The target is a putative polyketide cyclase/dehydrase, a START-like domain-containing protein from Mesangiospermae.

Target sequence: MDKQDSHHNQALLPNQCGSSHSQTIDAPLPLVWSIIRQFDNPQAHKQFIKSCTMRAGDGGTAGSIREVTVSSGLPGSSSMERLDKLDDDKHVMNFSIVGGDHKLANYSSITTLHKEDEEEEKGGSEKTVVTQSYVVDVPAGSSKEDTCLFADTIVGCNLRSLAKVTEKMAENSVHQEVLVRQMYC

Starting minibinder: MLVFIYLKKLNLGGEIWVAIIVVFKDDSGDKELDVEVQFQKLEGSIEEVAEKVRKEYSKPENTVYVKIVN

Co-folded model of the target and the binder:
């Protein structure tokens, strides 16, 4: 079911581009959410993060602001980002880029998670679908197509990294459960 | 293993950058094993970048394919 579609229906102004990405992750929703919800610790899942320092709030409430520095290999060196929404019940996270020396002006994103309900129910692992959409301005002198390609590539990388981290964590949790059962048998 | 390297120019704020996407696949080409991404500012020709990246991934166990995407 597609309540995520209504969250991800962002209107575009003529000087903007936007896109929506979905990643299916072989991990339970609570595990994936526990990682992606960490506004104060984007390094837990995002590539290219060198450091994260909170400038306002603790990362658990809307209005929190983080300053992120990026590793070499990206255009720009830092980003100032505001948490706009964190809904732990509905698994919705919105944030905006509000400053920095990068090429993503007025970037805003919406992230939603839901279970893939039609998957195997007997002994199979749960799956989570993460959908992330964004809108970003196309600054003067930039190509719309290239701005979109740049943003799409970064979003794709970060979603792939989230999948790797959380799938590894889910795999490790299964190993620990098996070990504990062997100890009590 | 198969290594597919894609390079594409990007015009970002009046500067030309190169996106470099490296896809690793098993020998059958059916299973994606990993993807690496980097960006670098273009300071020479994209062909020179492609050759440098090709050499970086050239190992006896790899078959490397490089494509510059327009």
């Amino acid at each position: 079911m597609d309540k995520q579609d209504s969250h991800h229906n962002q209107a575009l102004l003529p000087n903007q581009c936007g896109s929506s990405h979905s990643q299916t992750i072989d991990a339970p929703l609570p595990l994936v959410w526990s990682i992606i919800r960490q506004f104060d610790n984007p390094q837990a899942h995002k590539q290219f993060i060198k450091s994260c320092t909170m400038r306002a709030g603790d990362g658990g409430t809307a209005g929190s602001i983080r300053e992120v520095t990026v590793s070499s290999g990206l255009p720009g060196s830092s980003s100032m980002e505001r948490l706009d929404k964190l809904d732990d019940d509905k698994h919705v996270m919105n944030f905006s880029i509000v400053g920095g020396d990068h090429k993503l002006a007025n970037y805003s994103s919406i992230t939603t998670l839901h279970k893939e309900d039609e998957e195997e129910e007997k002994g199979g692992s749960e799956k989570t679908v993460v959908t992330q959409s964004y809108v970003v301005d196309v600054p003067a002198g930039s190509s719309k197509e290239d701005t979109c390609l740049f943003a799409d590539t970064i979003v794709g990388c970060n979603l792939r990294s989230l999948a790797k981290v959380t799938e590894k964590m889910a795999e490790n949790s299964v190993h620990q459960e098996v070990l504990v059962r062997q100890m009590y048998c | 293993m198969l290594v597919f390297i894609y390079l594409k120019k990007l015009n970002l704020g009046g500067e030309i950058w190169v996106a470099i996407i490296v896809v690793f696949k098993d020998d059958s080409g059916d299973k994606e094993l990993d993807v690496e991404v980097q960006f670098q500012k273009l300071e020479g020709s994209i062909e020179e970048v492609a050759e440098k990246v090709r050499k970086e991934y050239s190992k006896p166990e790899n078959t490397v394919y490089v494509k510059i995407v327009n």

All structures and effects described here are computed predictions that have not been checked by experiment.

## Position 10

The first mutant puts arginine in place of the binder's Leu10, a first-strand residue resting against the target's helical Asp146 and Leu149. Predicted binding drops sharply, and no reliable complex emerges. Despite the nearby aspartate, this spot probably needs a nonpolar side chain.

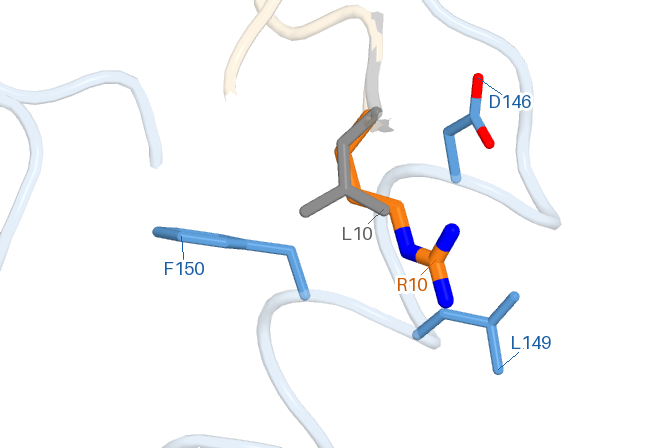
Arginine in place of Leu10 near Asp146, Leu149 and Phe150, with the old side chain gray, the new one orange and target residues blue. Dashes in these pictures mark polar contacts in a single prediction; the text goes by what most predictions agree on, which may be fewer bonds.

## Positions 15 and 39

Asparagine replaces Glu15, which pairs with the target's Lys103, and valine replaces Phe39. That third-strand phenylalanine touches the target's Leu74, Pro75, Phe150, Thr153 and Ile154, and its backbone bonds to Gly73. The short version: likely much worse binding, with no dependable pose. Valine may leave this hydrophobic patch underfilled, though either substitution could be responsible.

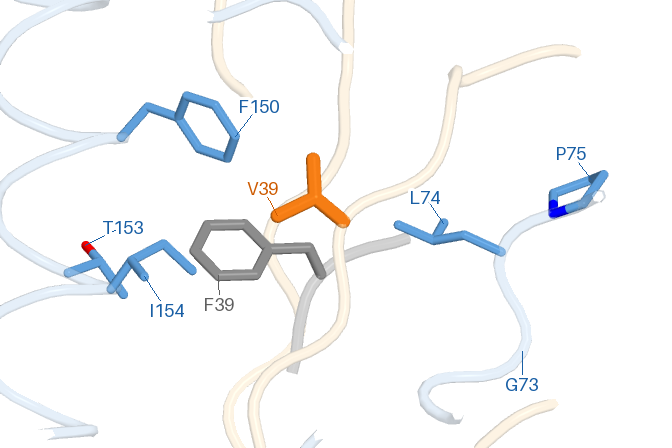
Valine in place of Phe39, with the target's Gly73, Leu74, Pro75, Phe150, Thr153 and Ile154.

## Position 34

Glutamate goes in place of Asp34, which forms a salt bridge with the target's Lys164. The expected consequence is preserved binding. The bridge survives, suggesting that either length of acid will do. The starting sequence remains the best design so far.

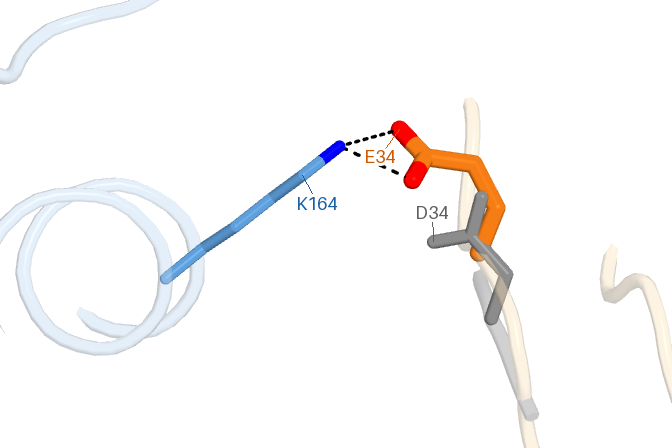
Glutamate in place of Asp34, beside the target's Lys164.

## Positions 15 and 37

This mutant has tyrosine in place of Glu15, the partner of Lys103, and tryptophan in place of Val37, which lies on the target's Thr153 and Cys157. Modelled binding decreases. Tryptophan keeps both contacts and adds Gly156, but tyrosine finds no lasting partner, and the binder's Trp17 leaves the target's Leu74. The cost could be the missing salt bridge, the added bulk or both.

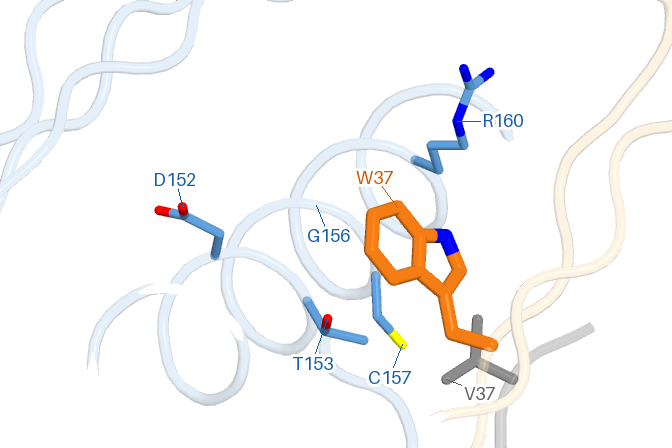
Tryptophan in place of Val37, with the target's Asp152, Thr153, Gly156, Cys157 and Arg160.

## Positions 11 and 39

Tyrosine replaces Asn11, whose backbone bonds to the target's Asp146, and leucine replaces Phe39 in the hydrophobic patch. In short, binding is likely much worse, and the binder cannot be placed with confidence. Leucine may be a poor stand-in for a flat ring, but tyrosine could share the blame.

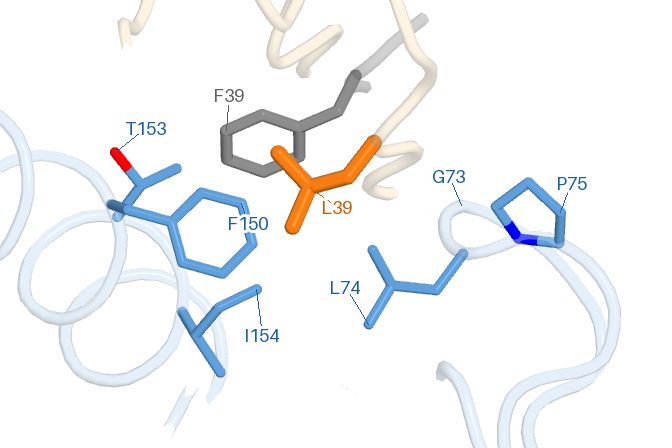
Leucine in place of Phe39, among the target's Gly73, Leu74, Pro75, Phe150, Thr153 and Ile154.

## Positions 34 and 39

Here glycine takes the place of Asp34, the partner of Lys164, and leucine again replaces Phe39. The predicted consequence is greatly weakened binding, without a trustworthy pose. Phe39 looks important, since every mutant lacking it fares this way, though each carries a second substitution. Here, glycine removes a charge and may loosen the strand.

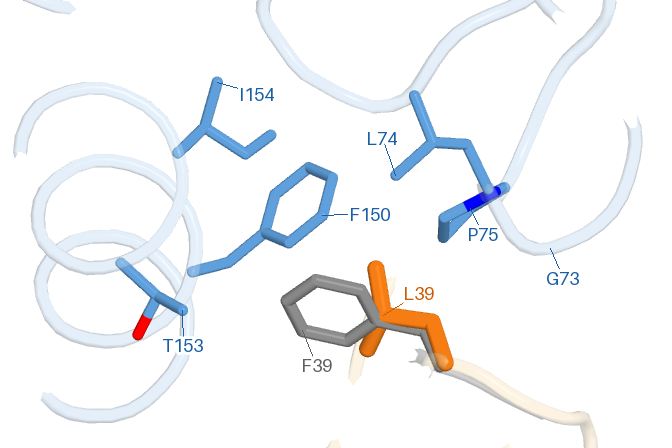
Leucine in place of Phe39, overlaid on the earlier design's pose near the target's Gly73, Leu74, Pro75, Phe150, Thr153 and Ile154.

## Position 12

Isoleucine goes in place of Leu12, a first-strand residue touching the target's Lys103, Asp146 and Phe150. Computed binding falls. Isoleucine loses Asp146, and the binder's Glu15 loses its salt bridge. Branching closer to the backbone probably fits this space less well.

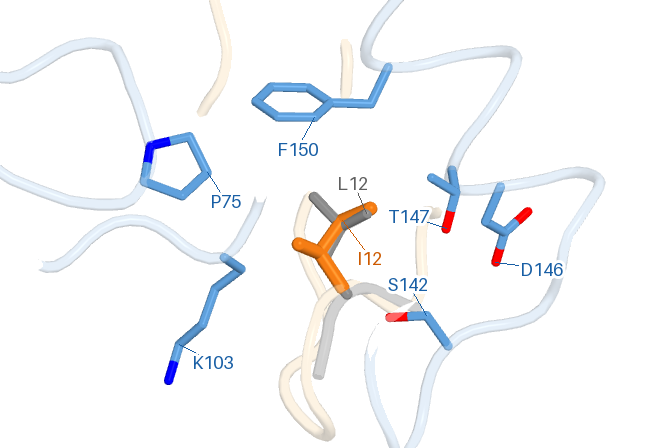
Isoleucine in place of Leu12, with the target's Pro75, Lys103, Ser142, Asp146, Thr147 and Phe150.

## Position 11

Serine replaces Asn11, which hydrogen-bonds to the target's Asp146. The upshot is likely no change in binding. The binder's Trp17 slips off Leu74, but the bond to Asp146 persists, presumably because it comes from the backbone. The starting design stays.

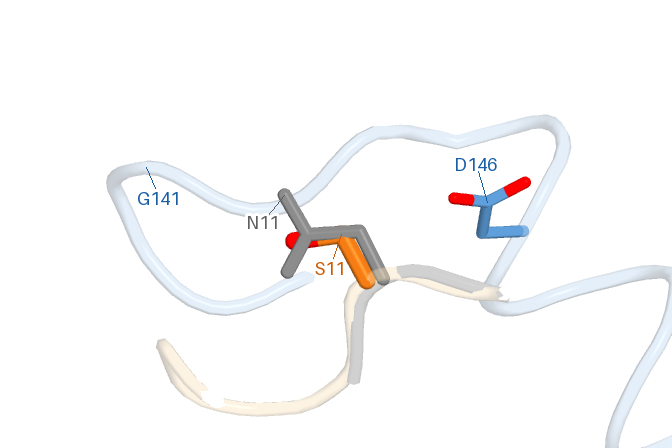
Serine in place of Asn11, near the target's Gly141 and Asp146.

## Position 17

Tyrosine goes in place of Trp17, a second-strand residue lying on the target's Leu74 and Pro75 loop. The modelled result is strengthened binding, and this becomes the best design so far.

Tyrosine holds only Pro75, and Glu15 loses its salt bridge. However, the binder's Leu10 reaches Phe150, Val37 reaches Phe48, and Asn11 gains a backbone bond with Ser143. The smaller ring may let the binder settle more snugly.

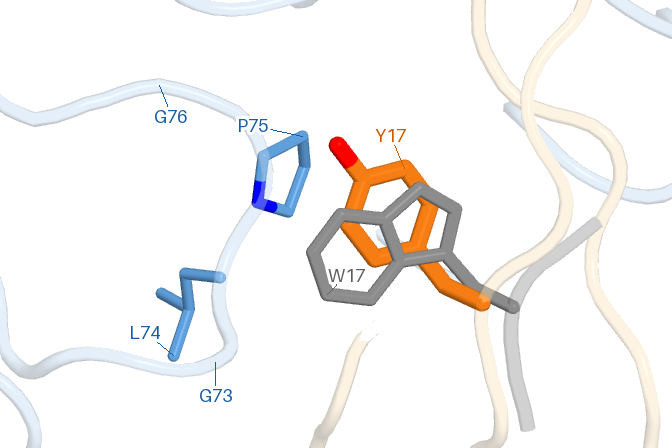
Tyrosine in place of Trp17, beside the target's Gly73, Leu74, Pro75 and Gly76.

## Positions 10 and 21

Phenylalanine replaces Leu10, now touching the target's Asp146, Leu149 and Phe150, and valine replaces Ile21, which has no stable target contact. Predicted binding increases, and both substitutions carry forward.

Phenylalanine keeps the same partners, while valine makes no lasting contact. The binder's Leu12 trades Asp146 for Pro75 and Pro139, and nearby backbone bonds rearrange. A ring may cover the helix better, although its effect cannot be separated from valine's.

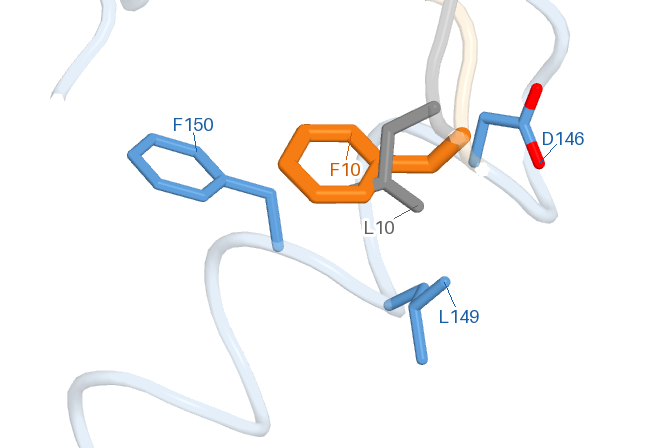
Phenylalanine in place of Leu10, against the target's Asp146, Leu149 and Phe150.

## Positions 11 and 19

Arginine takes the place of Asn11, whose backbone bonds to the target's Ser142 and Asp146. Leucine replaces Ala19, a second-strand residue with no firm contact. The short version: likely better binding, so both join the best design so far.

Arginine keeps the Asp146 bond, drops Ser142 and leans on Gly141. Leucine reaches the target's Leu149 and Thr153, plausibly filling a gap left by alanine. Either could contribute.

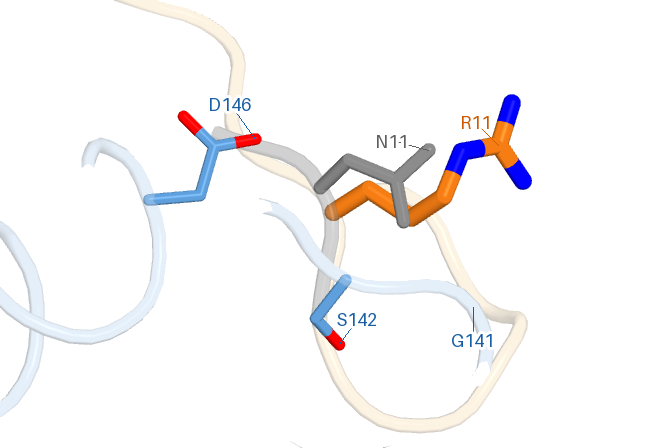
Arginine in place of Asn11, with the target's Gly141, Ser142 and Asp146.

## Position 19

Glutamine goes in place of Leu19, which sits on the target's Leu149 and Thr153. The expected effect is weakened binding. Glutamine hydrogen-bonds to Thr153 but loses Leu149, and the new bond apparently cannot repay the lost nonpolar packing.

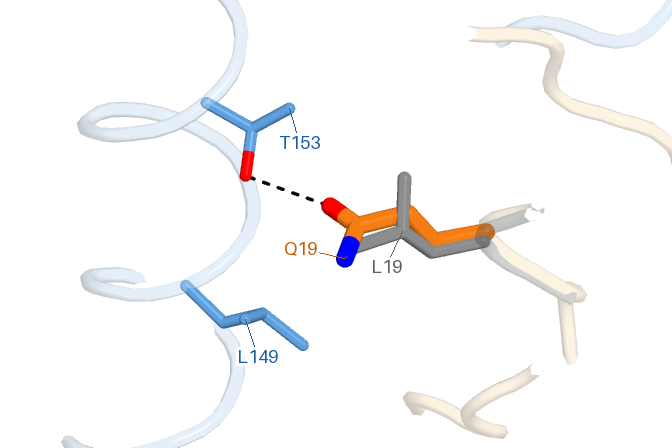
Glutamine in place of Leu19, near the target's Leu149 and Thr153.

## Positions 10 and 35

Isoleucine replaces Phe10, which in the best design so far touches the target's Pro75, Asp146, Leu149 and Phe150. Glutamine replaces Val35, which rests on Arg160. Computed binding decreases. Glutamine keeps Arg160, but isoleucine misses Pro75 and Leu149, and the binder's Leu12 and Leu19 shed some contacts. Isoleucine's shorter reach is a plausible cause, though it is not tested alone.

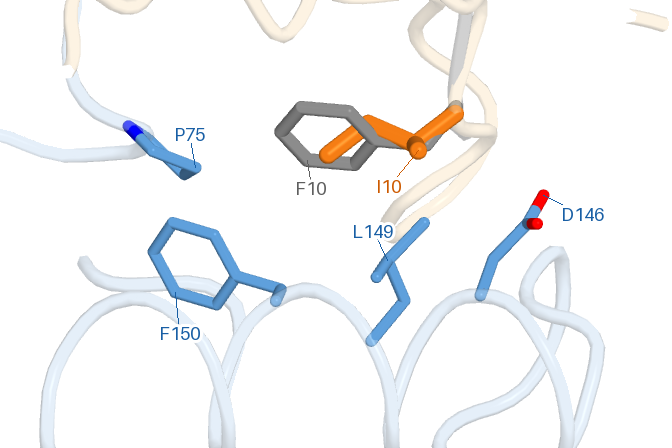
Isoleucine in place of Phe10, with the target's Pro75, Asp146, Leu149 and Phe150.

## Position 10 again

This mutant has asparagine in place of Phe10, the ring spanning the target's Pro75, Asp146, Leu149 and Phe150. In brief, binding is likely far worse. Asparagine keeps only Asp146, bonding to its backbone, and new bonds from the binder's Gly13 and Gly14 to Gly141 do not compensate. As with arginine, a polar group seems ill suited to this largely greasy surface.

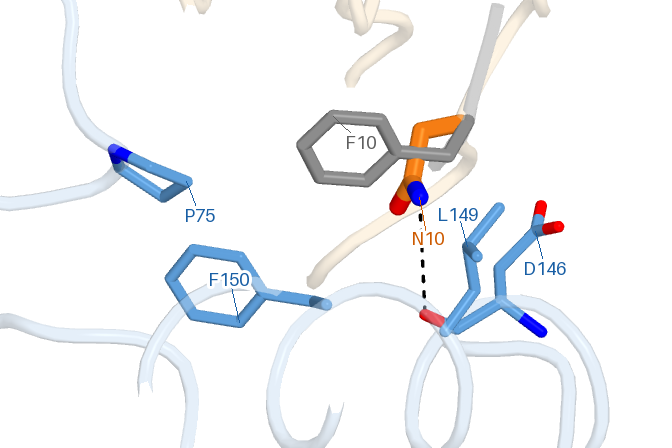
Asparagine in place of Phe10, near the target's Pro75, Asp146, Leu149 and Phe150.

## Positions 19 and 41

Phenylalanine replaces Leu19, which touches the target's Leu149 and Thr153, and arginine replaces Lys41, which only grazes Gly73. The predicted consequence is severely weakened binding. Arginine still just brushes Gly73, while the new ring loses Thr153 and the binder's Phe10 loses Leu149. The two rings may crowd each other, though arginine's part is unresolved.

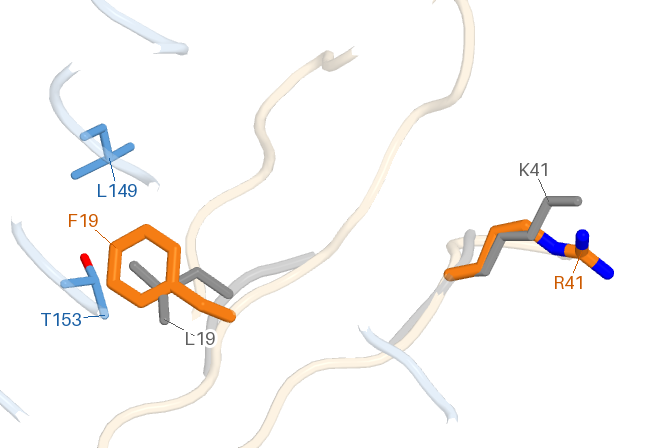
Phenylalanine in place of Leu19 and arginine in place of Lys41, with the target's Leu149 and Thr153.

## Positions 9 and 40

Asparagine goes in place of Lys9 and leucine in place of Gln40, residues that only skim the target's Asp146 and Gly73, respectively. Modelled binding is about unchanged. Asparagine has no lasting contact and leucine stays marginal, so these side chains probably matter little. Neither substitution is kept.

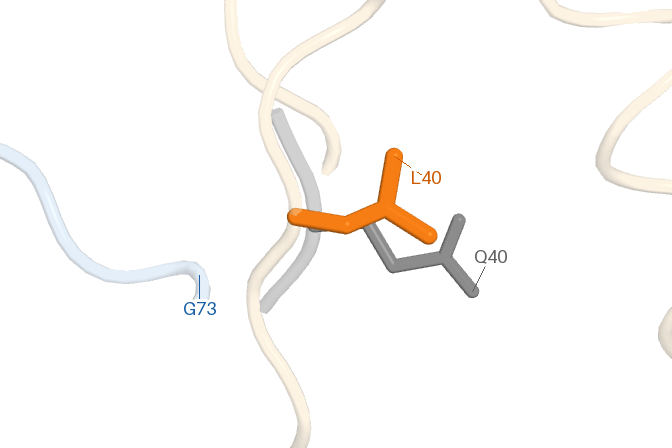
Leucine in place of Gln40, near the target's Gly73.

## What this target wants

The best design overall carries Phe10, Arg11, Tyr17, Leu19 and Val21, and is predicted to bind far better than the start, with a confidently modelled interface.

Final sequence: MLVFIYLKKFRLGGEIYVLIVVVFKDDSGDKELDVEVQFQKLEGSIEEVAEKVRKEYSKPENTVYVKIVN

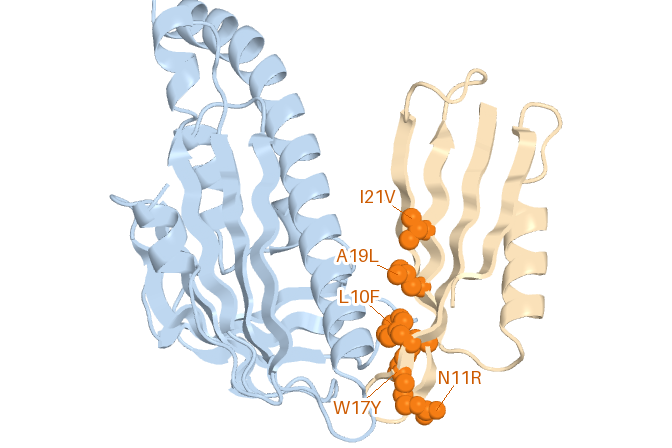
The final complex, with the target pale blue, the binder pale orange and side chains that differ from the start as orange spheres.

The predictions favor nonpolar side chains of the right shape along the target's helix from Asp146 to Cys157 and its neighboring loops. On the binder, that means phenylalanine at 10 and 39, leucine at 12 and 19, tyrosine at 17 against Leu74 and Pro75, and probably a compact valine at 37.

Around this core, binder position 11 bonds to Asp146 through its backbone and accepts different side chains. Either acid at 34 can pair with the target's Lys164, and the binder's Glu32 pairs with Arg160.

The predictions argue against polar residues at 10 and 19, even ones that add hydrogen bonds, and against isoleucine at 12. Shrinking Phe39 or putting large rings at 19 or 37 also looks risky, although that evidence comes only from paired substitutions.